# Substitutions in a minibinder against UPF0250 protein Q7C_1169

Target, UPF0250 protein Q7C_1169 (possibly one domain of it): MTTPEQPDTLLEFPCQYPVKVMGESHADFSDLVVKIIRRHADDVSDNAVRTRQSSGGKYSSVTVTITATSKAQLDAIYQDLTAEPRVKYAL

Starting minibinder, 80 residues: NTITLDEWFRRIRRAQRRGRRLSPGFSPHAYRQVLRQVPDEVFDMPTIDVAALRRRFRRIRRGASPAQRLAIRYLLREFR

Co-folded model of the target and the binder:
Amino acid sequence: MTTPEQPDTLLEFPCQYPVKVMGESHADFSDLVVKIIRRHADDVSDNAVRTRQSSGGKYSSVTVTITATSKAQLDAIYQDLTAEPRVKYAL
Amino acid sequence: NTITLDEWFRRIRRAQRRGRRLSPGFSPHAYRQVLRQVPDEVFDMPTIDVAALRRRFRRIRRGASPAQRLAIRYLLREFR
Repeated sequence: MTTPEQPDTLLEFPCQYPVKVMGESHADFSDLVVKIIRRHADDVSDNAVRTRQSSGGKYSSVTVTITATSKAQLDAIYQDLTAEPRVKYAL
Repeated sequence: NTITLDEWFRRIRRAQRRGRRLSPGFSPHAYRQVLRQVPDEVFDMPTIDVAALRRRFRRIRRGASPAQRLAIRYLLREFR
């Protein structure tokens, strides 16, 4: 465990991690994002999902908060998200 | 100067690719941490003000880690 008083330049696992994903606004976009994230994170509930409209409604931003367990898990999630053609951006 | 959200997506992808290719110390995680500090309200408009975006990156840089400062260098280069 890192010390509590240092600026955190490394992720400490496990942690609550908000994965933010943007894509064109379609009714099933949040379901698509959750499906991809669940390949690597099995504790994603509907309560962990937030959606926001952007750019006058042309884009949706879906935030899925997960319990991140490792850097490898996060890298796999981002790799799968960025491979999806309907995903414009993943943070 | 303003850009569209589509142009925003293109520039941030290019900055990340260049950072990963050109700098061994480039961290995709630190890059994402910097980008998360851009408020969602910036994207409520149909276009993005580049000068305001650059000012935000400079402000973020003042408290940034070395990895985040490297990421900001690539971001500022793409949003000239």

The site lies mostly on the target's strands. Binder helix 1 sits against target M22, Y59, K88 and Y89. Helix 2 runs from target Y78 and L91 past K20 and R52 to the loop at S55.

All structures and binding effects here are computed rather than measured, and may be mistaken. Each trial modifies the best design so far, and substitutions carry forward only where stated.

## Trial 1: R to T at position 32

Binder R32, in helix 2, rests against target Y78 and L91. Threonine here is predicted to strongly destabilize the complex. The binder can no longer be placed reliably, so its new contacts are unknown. A short, beta-branched residue may lack reach and weaken the helix.

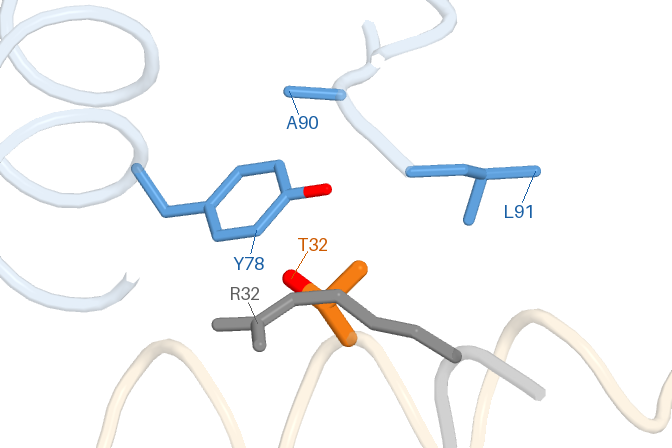
R to T at position 32 near target Y78 and L91, with the old side chain gray, the new one orange and target residues blue. Only one of the repeated predictions is pictured each time, with dashes for its possible hydrogen bonds; the description keeps to bonds found in a majority of the models.

## Trial 2: F to K at position 9

Lysine replaces binder F9, whose ring projects from helix 1 among target M22, Y59, K88 and Y89. The substitution is predicted to be highly deleterious. K9 hydrogen-bonds to the K88 backbone but leaves M22 and Y59, and the binder shifts. A positive charge probably suits this largely nonpolar patch poorly.

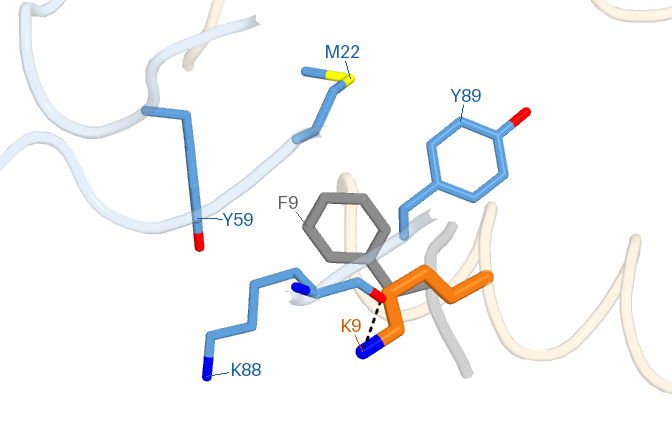
F to K at position 9, with target M22, Y59, K88 and Y89.

## Trial 3: R to V at position 36

Binder R36, in helix 2, touches target Y17 and hydrogen-bonds to Y78 and the backbones of P18 and L91. Changing it to valine is predicted to destabilize the complex. V36 only touches L91, apparently too little to replace the hydrogen bonds.

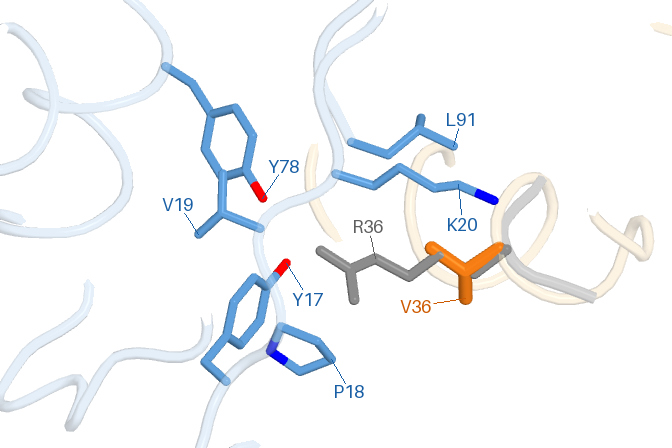
R to V at position 36, with target Y17, P18, Y78 and L91.

## Trial 4: F to V at position 9

Valine removes the binder ring that meets target M22, Y59, K88 and Y89. The effect is predicted to be neutral. V9 retains only K88 and Y89, but other changes may compensate: binder F43 reaches target M22, and binder D6 switches its salt bridge from target K58 to K88.

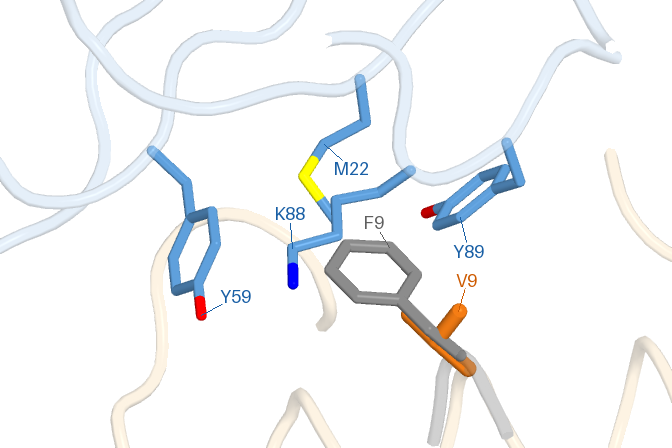
F to V at position 9, beside target M22, Y59, K88 and Y89.

## Trial 5: F to Y at position 9

Tyrosine adds a hydroxyl to the same ring among target M22, Y59, K88 and Y89. This is predicted to stabilize the complex, and Y9 carries forward. The ring keeps its partners, while binder R13 and Q16 gain contact with target Y89. Any benefit may be indirect, since Y9 shows no new hydrogen bond to the target.

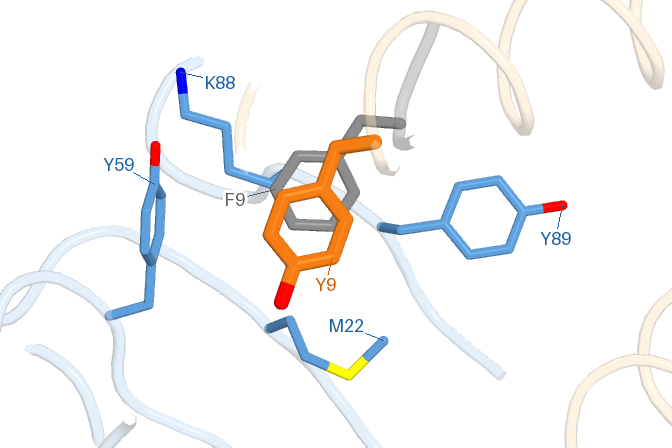
F to Y at position 9, among target M22, Y59, K88 and Y89.

## Trial 6: I to N at position 12, D to A at position 40

Binder I12 in helix 1 touches target Y89, while D40 in helix 2 forms salt bridges with target K20 and R52. Substituting asparagine and alanine, respectively, is predicted to destabilize the complex severely. N12 still meets Y89, but A40 only grazes K20. The lost salt bridges are a plausible cause, though the added polarity at position 12 may also matter.

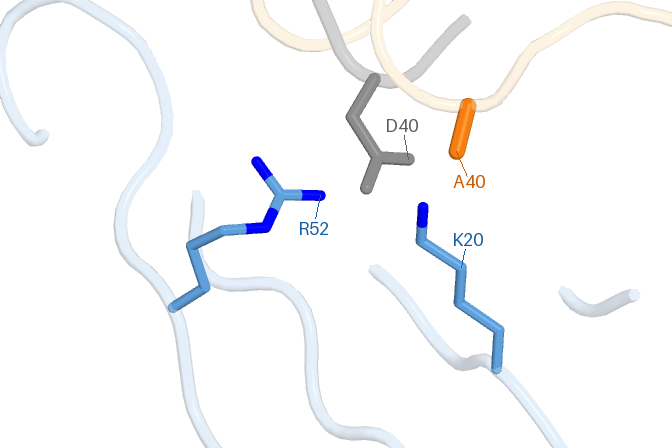
D to A at position 40, with target K20 and R52.

## Trial 7: R to L at position 36, P to V at position 39

In helix 2, leucine replaces binder R36, which hydrogen-bonds to target P18, Y78 and L91, and valine replaces P39, which has no lasting target contact. The pair is predicted to be beneficial, and both join Y9 in the best design so far.

L36 gives up the hydrogen bonds but stays against L91, and V39 now meets target K20 and L91. Nonpolar contact around L91 may outweigh the loss, and removing proline may steady the helix. Neither substitution is tested alone, so neither can take the credit.

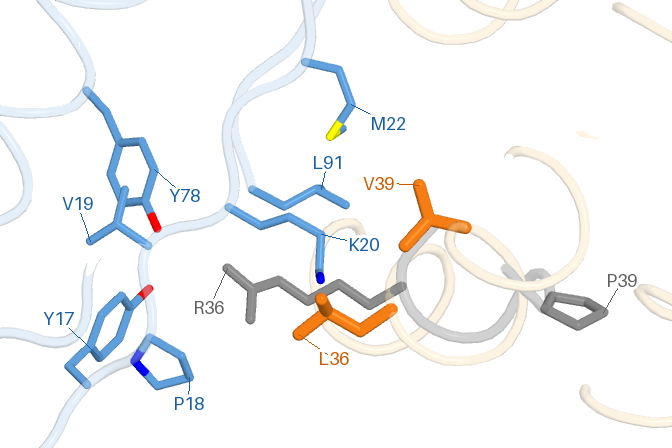
R to L at position 36 and P to V at position 39, with target P18, K20, Y78 and L91.

## Trial 8: I to V at position 12

Binder I12 leans on target Y89. Trimming it to valine is predicted to be deleterious. V12 still touches Y89, so the contacts offer no clear explanation, though the smaller side chain may cover the ring less fully.

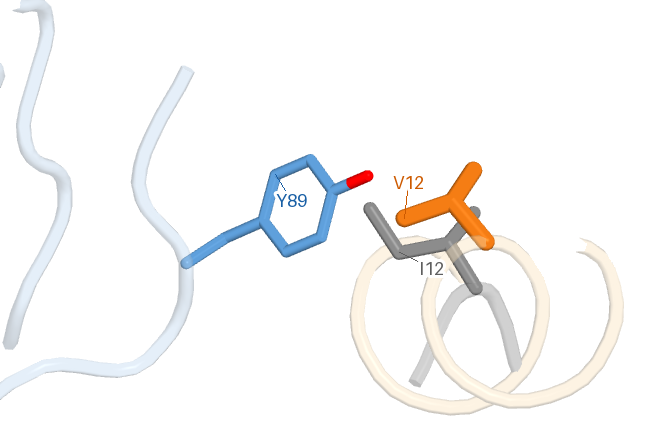
I to V at position 12, beside target Y89.

## Trial 9: R to K at position 20, Y to K at position 31

Binder R20 in helix 1 has no persistent target contact, and Y31 in helix 2 just brushes target Y89. Lysines at both positions are predicted to destabilize the complex. Binder K20 remains unengaged. K31 hydrogen-bonds to Y89, but binder Q16 and L35 lose their contacts with it. That trade may be unfavorable, although the two substitutions cannot be separated.

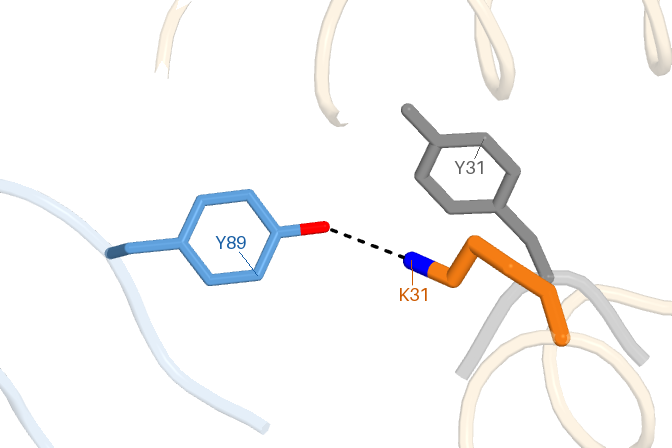
Y to K at position 31, beside target Y89.

## Trial 10: Y to W at position 9

Binder Y9 sits among target M22, Y59, K88 and Y89. Enlarging it to tryptophan is predicted to be deleterious. W9 has the same partners, leaving the cause unclear; perhaps the bulkier ring fits less comfortably.

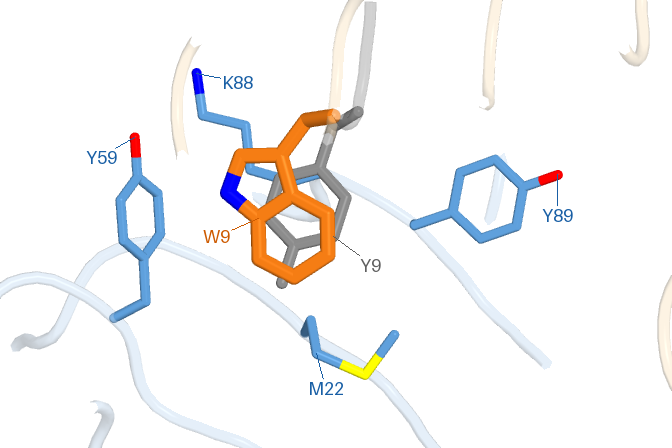
Y to W at position 9, with target M22, Y59, K88 and Y89.

## Trial 11: L to F at position 5

Phenylalanine replaces binder L5, which contacts target Y59 from helix 1. A large destabilization of the complex is predicted. F5 keeps Y59 and also reaches target S54, so lost contact does not explain the result. The rigid ring might crowd the target loop.

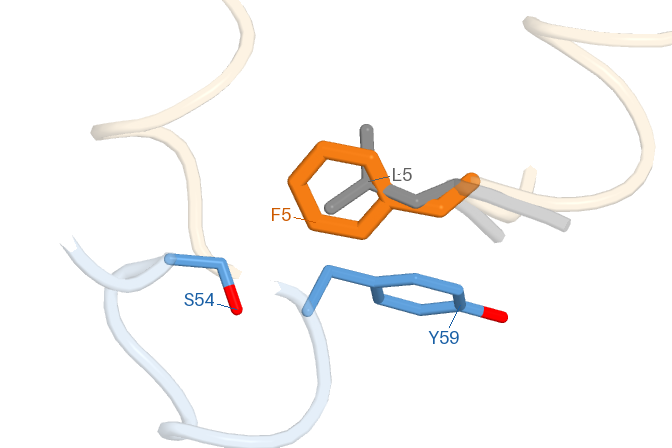
L to F at position 5, with target S54 and Y59.

## Trial 12: Y to F at position 9

Binder Y9, against target M22, Y59, K88 and Y89, returns to phenylalanine, now alongside L36 and V39. The reversal is predicted to stabilize the complex, and F9 carries forward.

The ring's partners are unchanged. Elsewhere, binder V39 reaches target M22, R32 returns to target Y78, and F43 regains a backbone hydrogen bond with target S55. Since trial 5 favors tyrosine, the preferred ring seems to depend on the residues in helix 2.

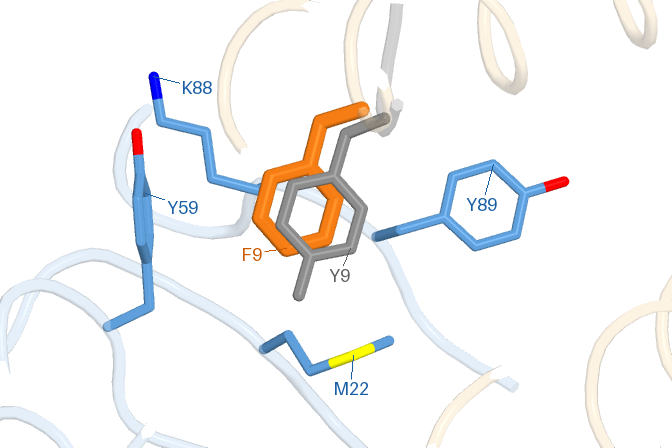
Y to F at position 9, among target M22, Y59, K88 and Y89.

## Trial 13: L to I at position 35, P to E at position 46

Binder L35 in helix 2 spans target Y89 and L91, while P46, in a loop, skims target S55. Isoleucine and glutamate at these positions are together predicted to be strongly deleterious. I35 loses Y89. E46 hydrogen-bonds to target S54 and the G56 backbone, but binder F43 loses its backbone bond to S55. Altered branching, a changed loop shape or both could be responsible.

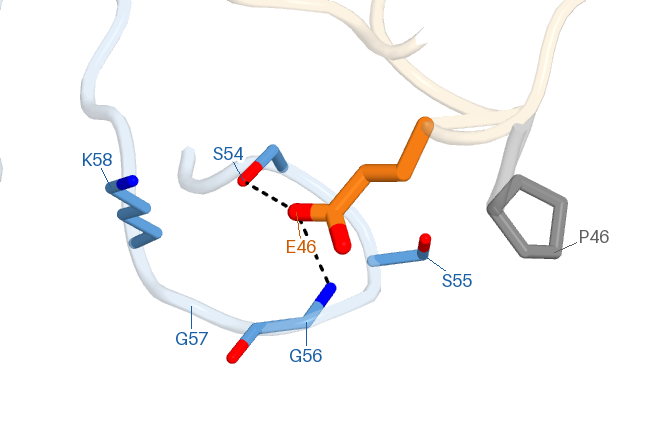
P to E at position 46, with target S54, S55 and G56.

## Trial 14: R to M at position 32

Methionine replaces binder R32 against target Y78 and L91. This is predicted to destabilize the complex. M32 keeps both neighbors, so the contacts give no clear cause. Taken with trial 1, the result suggests that arginine's charged tip matters as well as its length.

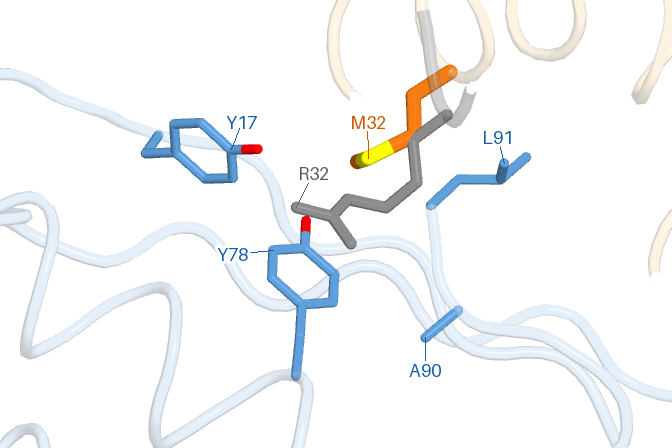
R to M at position 32, with target Y17, Y78 and L91.

## Trial 15: Q to L at position 16

Binder Q16, in helix 1, hydrogen-bonds to target Y89. Leucine in its place is predicted to be deleterious. L16 makes only glancing contact with Y89, and its inability to form that bond is the likely cost.

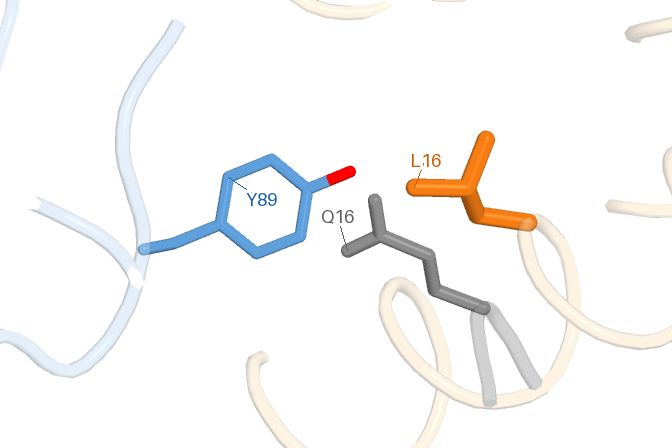
Q to L at position 16, beside target Y89.

## Trial 16: P to L at position 46

Binder P46, lightly touching target S55, becomes leucine. The substitution is predicted to destabilize the complex. L46 makes fuller contact with S55, so proline's value may lie in restraining the binder loop, which would also fit trial 13.

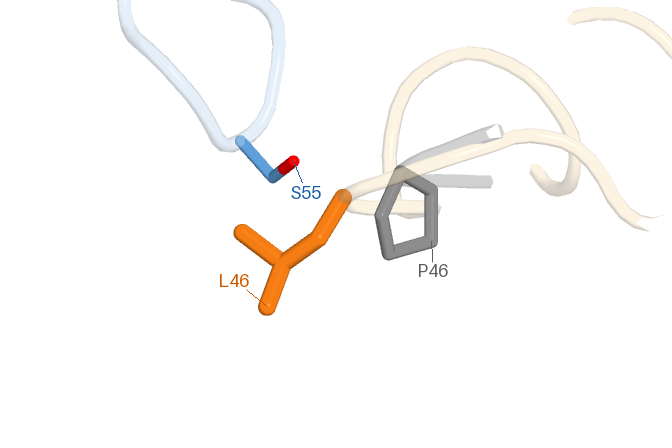
P to L at position 46, beside target S55.

## Trial 17: F to V at position 9

Valine again replaces binder F9 among target M22, Y59, K88 and Y89, this time with L36 and V39 present. Here it is predicted to be deleterious. V9 loses M22 and Y59, as in trial 4, but binder R13 and Q16 also lose target Y89. The ring may now support neighboring contacts that the starting design lacks.

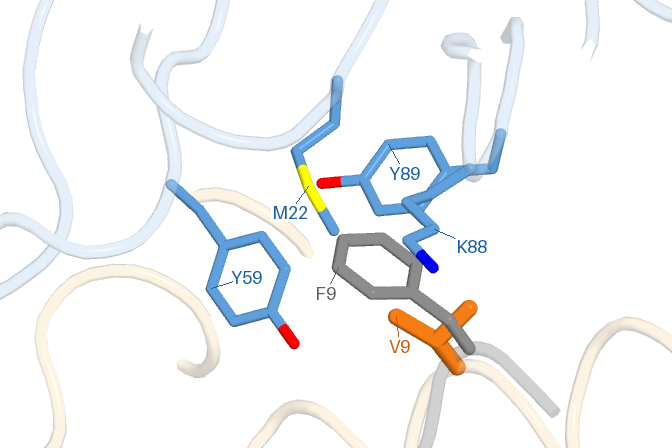
F to V at position 9, with target M22, Y59, K88 and Y89.

## The final design

The best design overall comes from trial 12: NTITLDEWFRRIRRAQRRGRRLSPGFSPHAYRQVLLQVVDEVFDMPTIDVAALRRRFRRIRRGASPAQRLAIRYLLREFR

It differs from the start only by R to L at position 36 and P to V at position 39, and is predicted to form a much more stable complex.

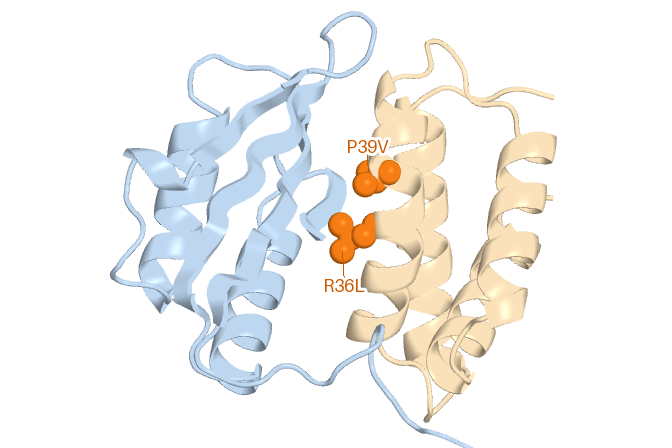
The final complex, with the target pale blue, the binder pale orange and side chains that differ from the start as orange spheres.

## What this target wants from a binder

The predictions favor a closely fitted nonpolar face. On helix 1, this means leucine at position 5 against target Y59, isoleucine at 12 against Y89, and a single aromatic ring at 9 spanning M22, Y59, K88 and Y89. On helix 2, it means binder L35, L36 and V39 around target L91; with these present, phenylalanine is the best residue tried at position 9. Binder F43, never varied, covers target M22 and the strands flanking S55.

Around that face, the predictions favor polar partners: binder Q16 hydrogen-bonding to target Y89, arginine at 32 beside Y78 and L91, and an acidic residue at 40 facing K20 and R52, though position 40 is never changed alone. Binder D6 and D44 add modelled salt bridges to target K88 and R52, respectively.

The predictions disfavor lysine or tryptophan at position 9, a bulky ring at 5, smaller side chains at 12 and 32, and replacing the loop proline at 46. An added contact is not enough in itself, as several substitutions touch more of the target yet are predicted to weaken the complex.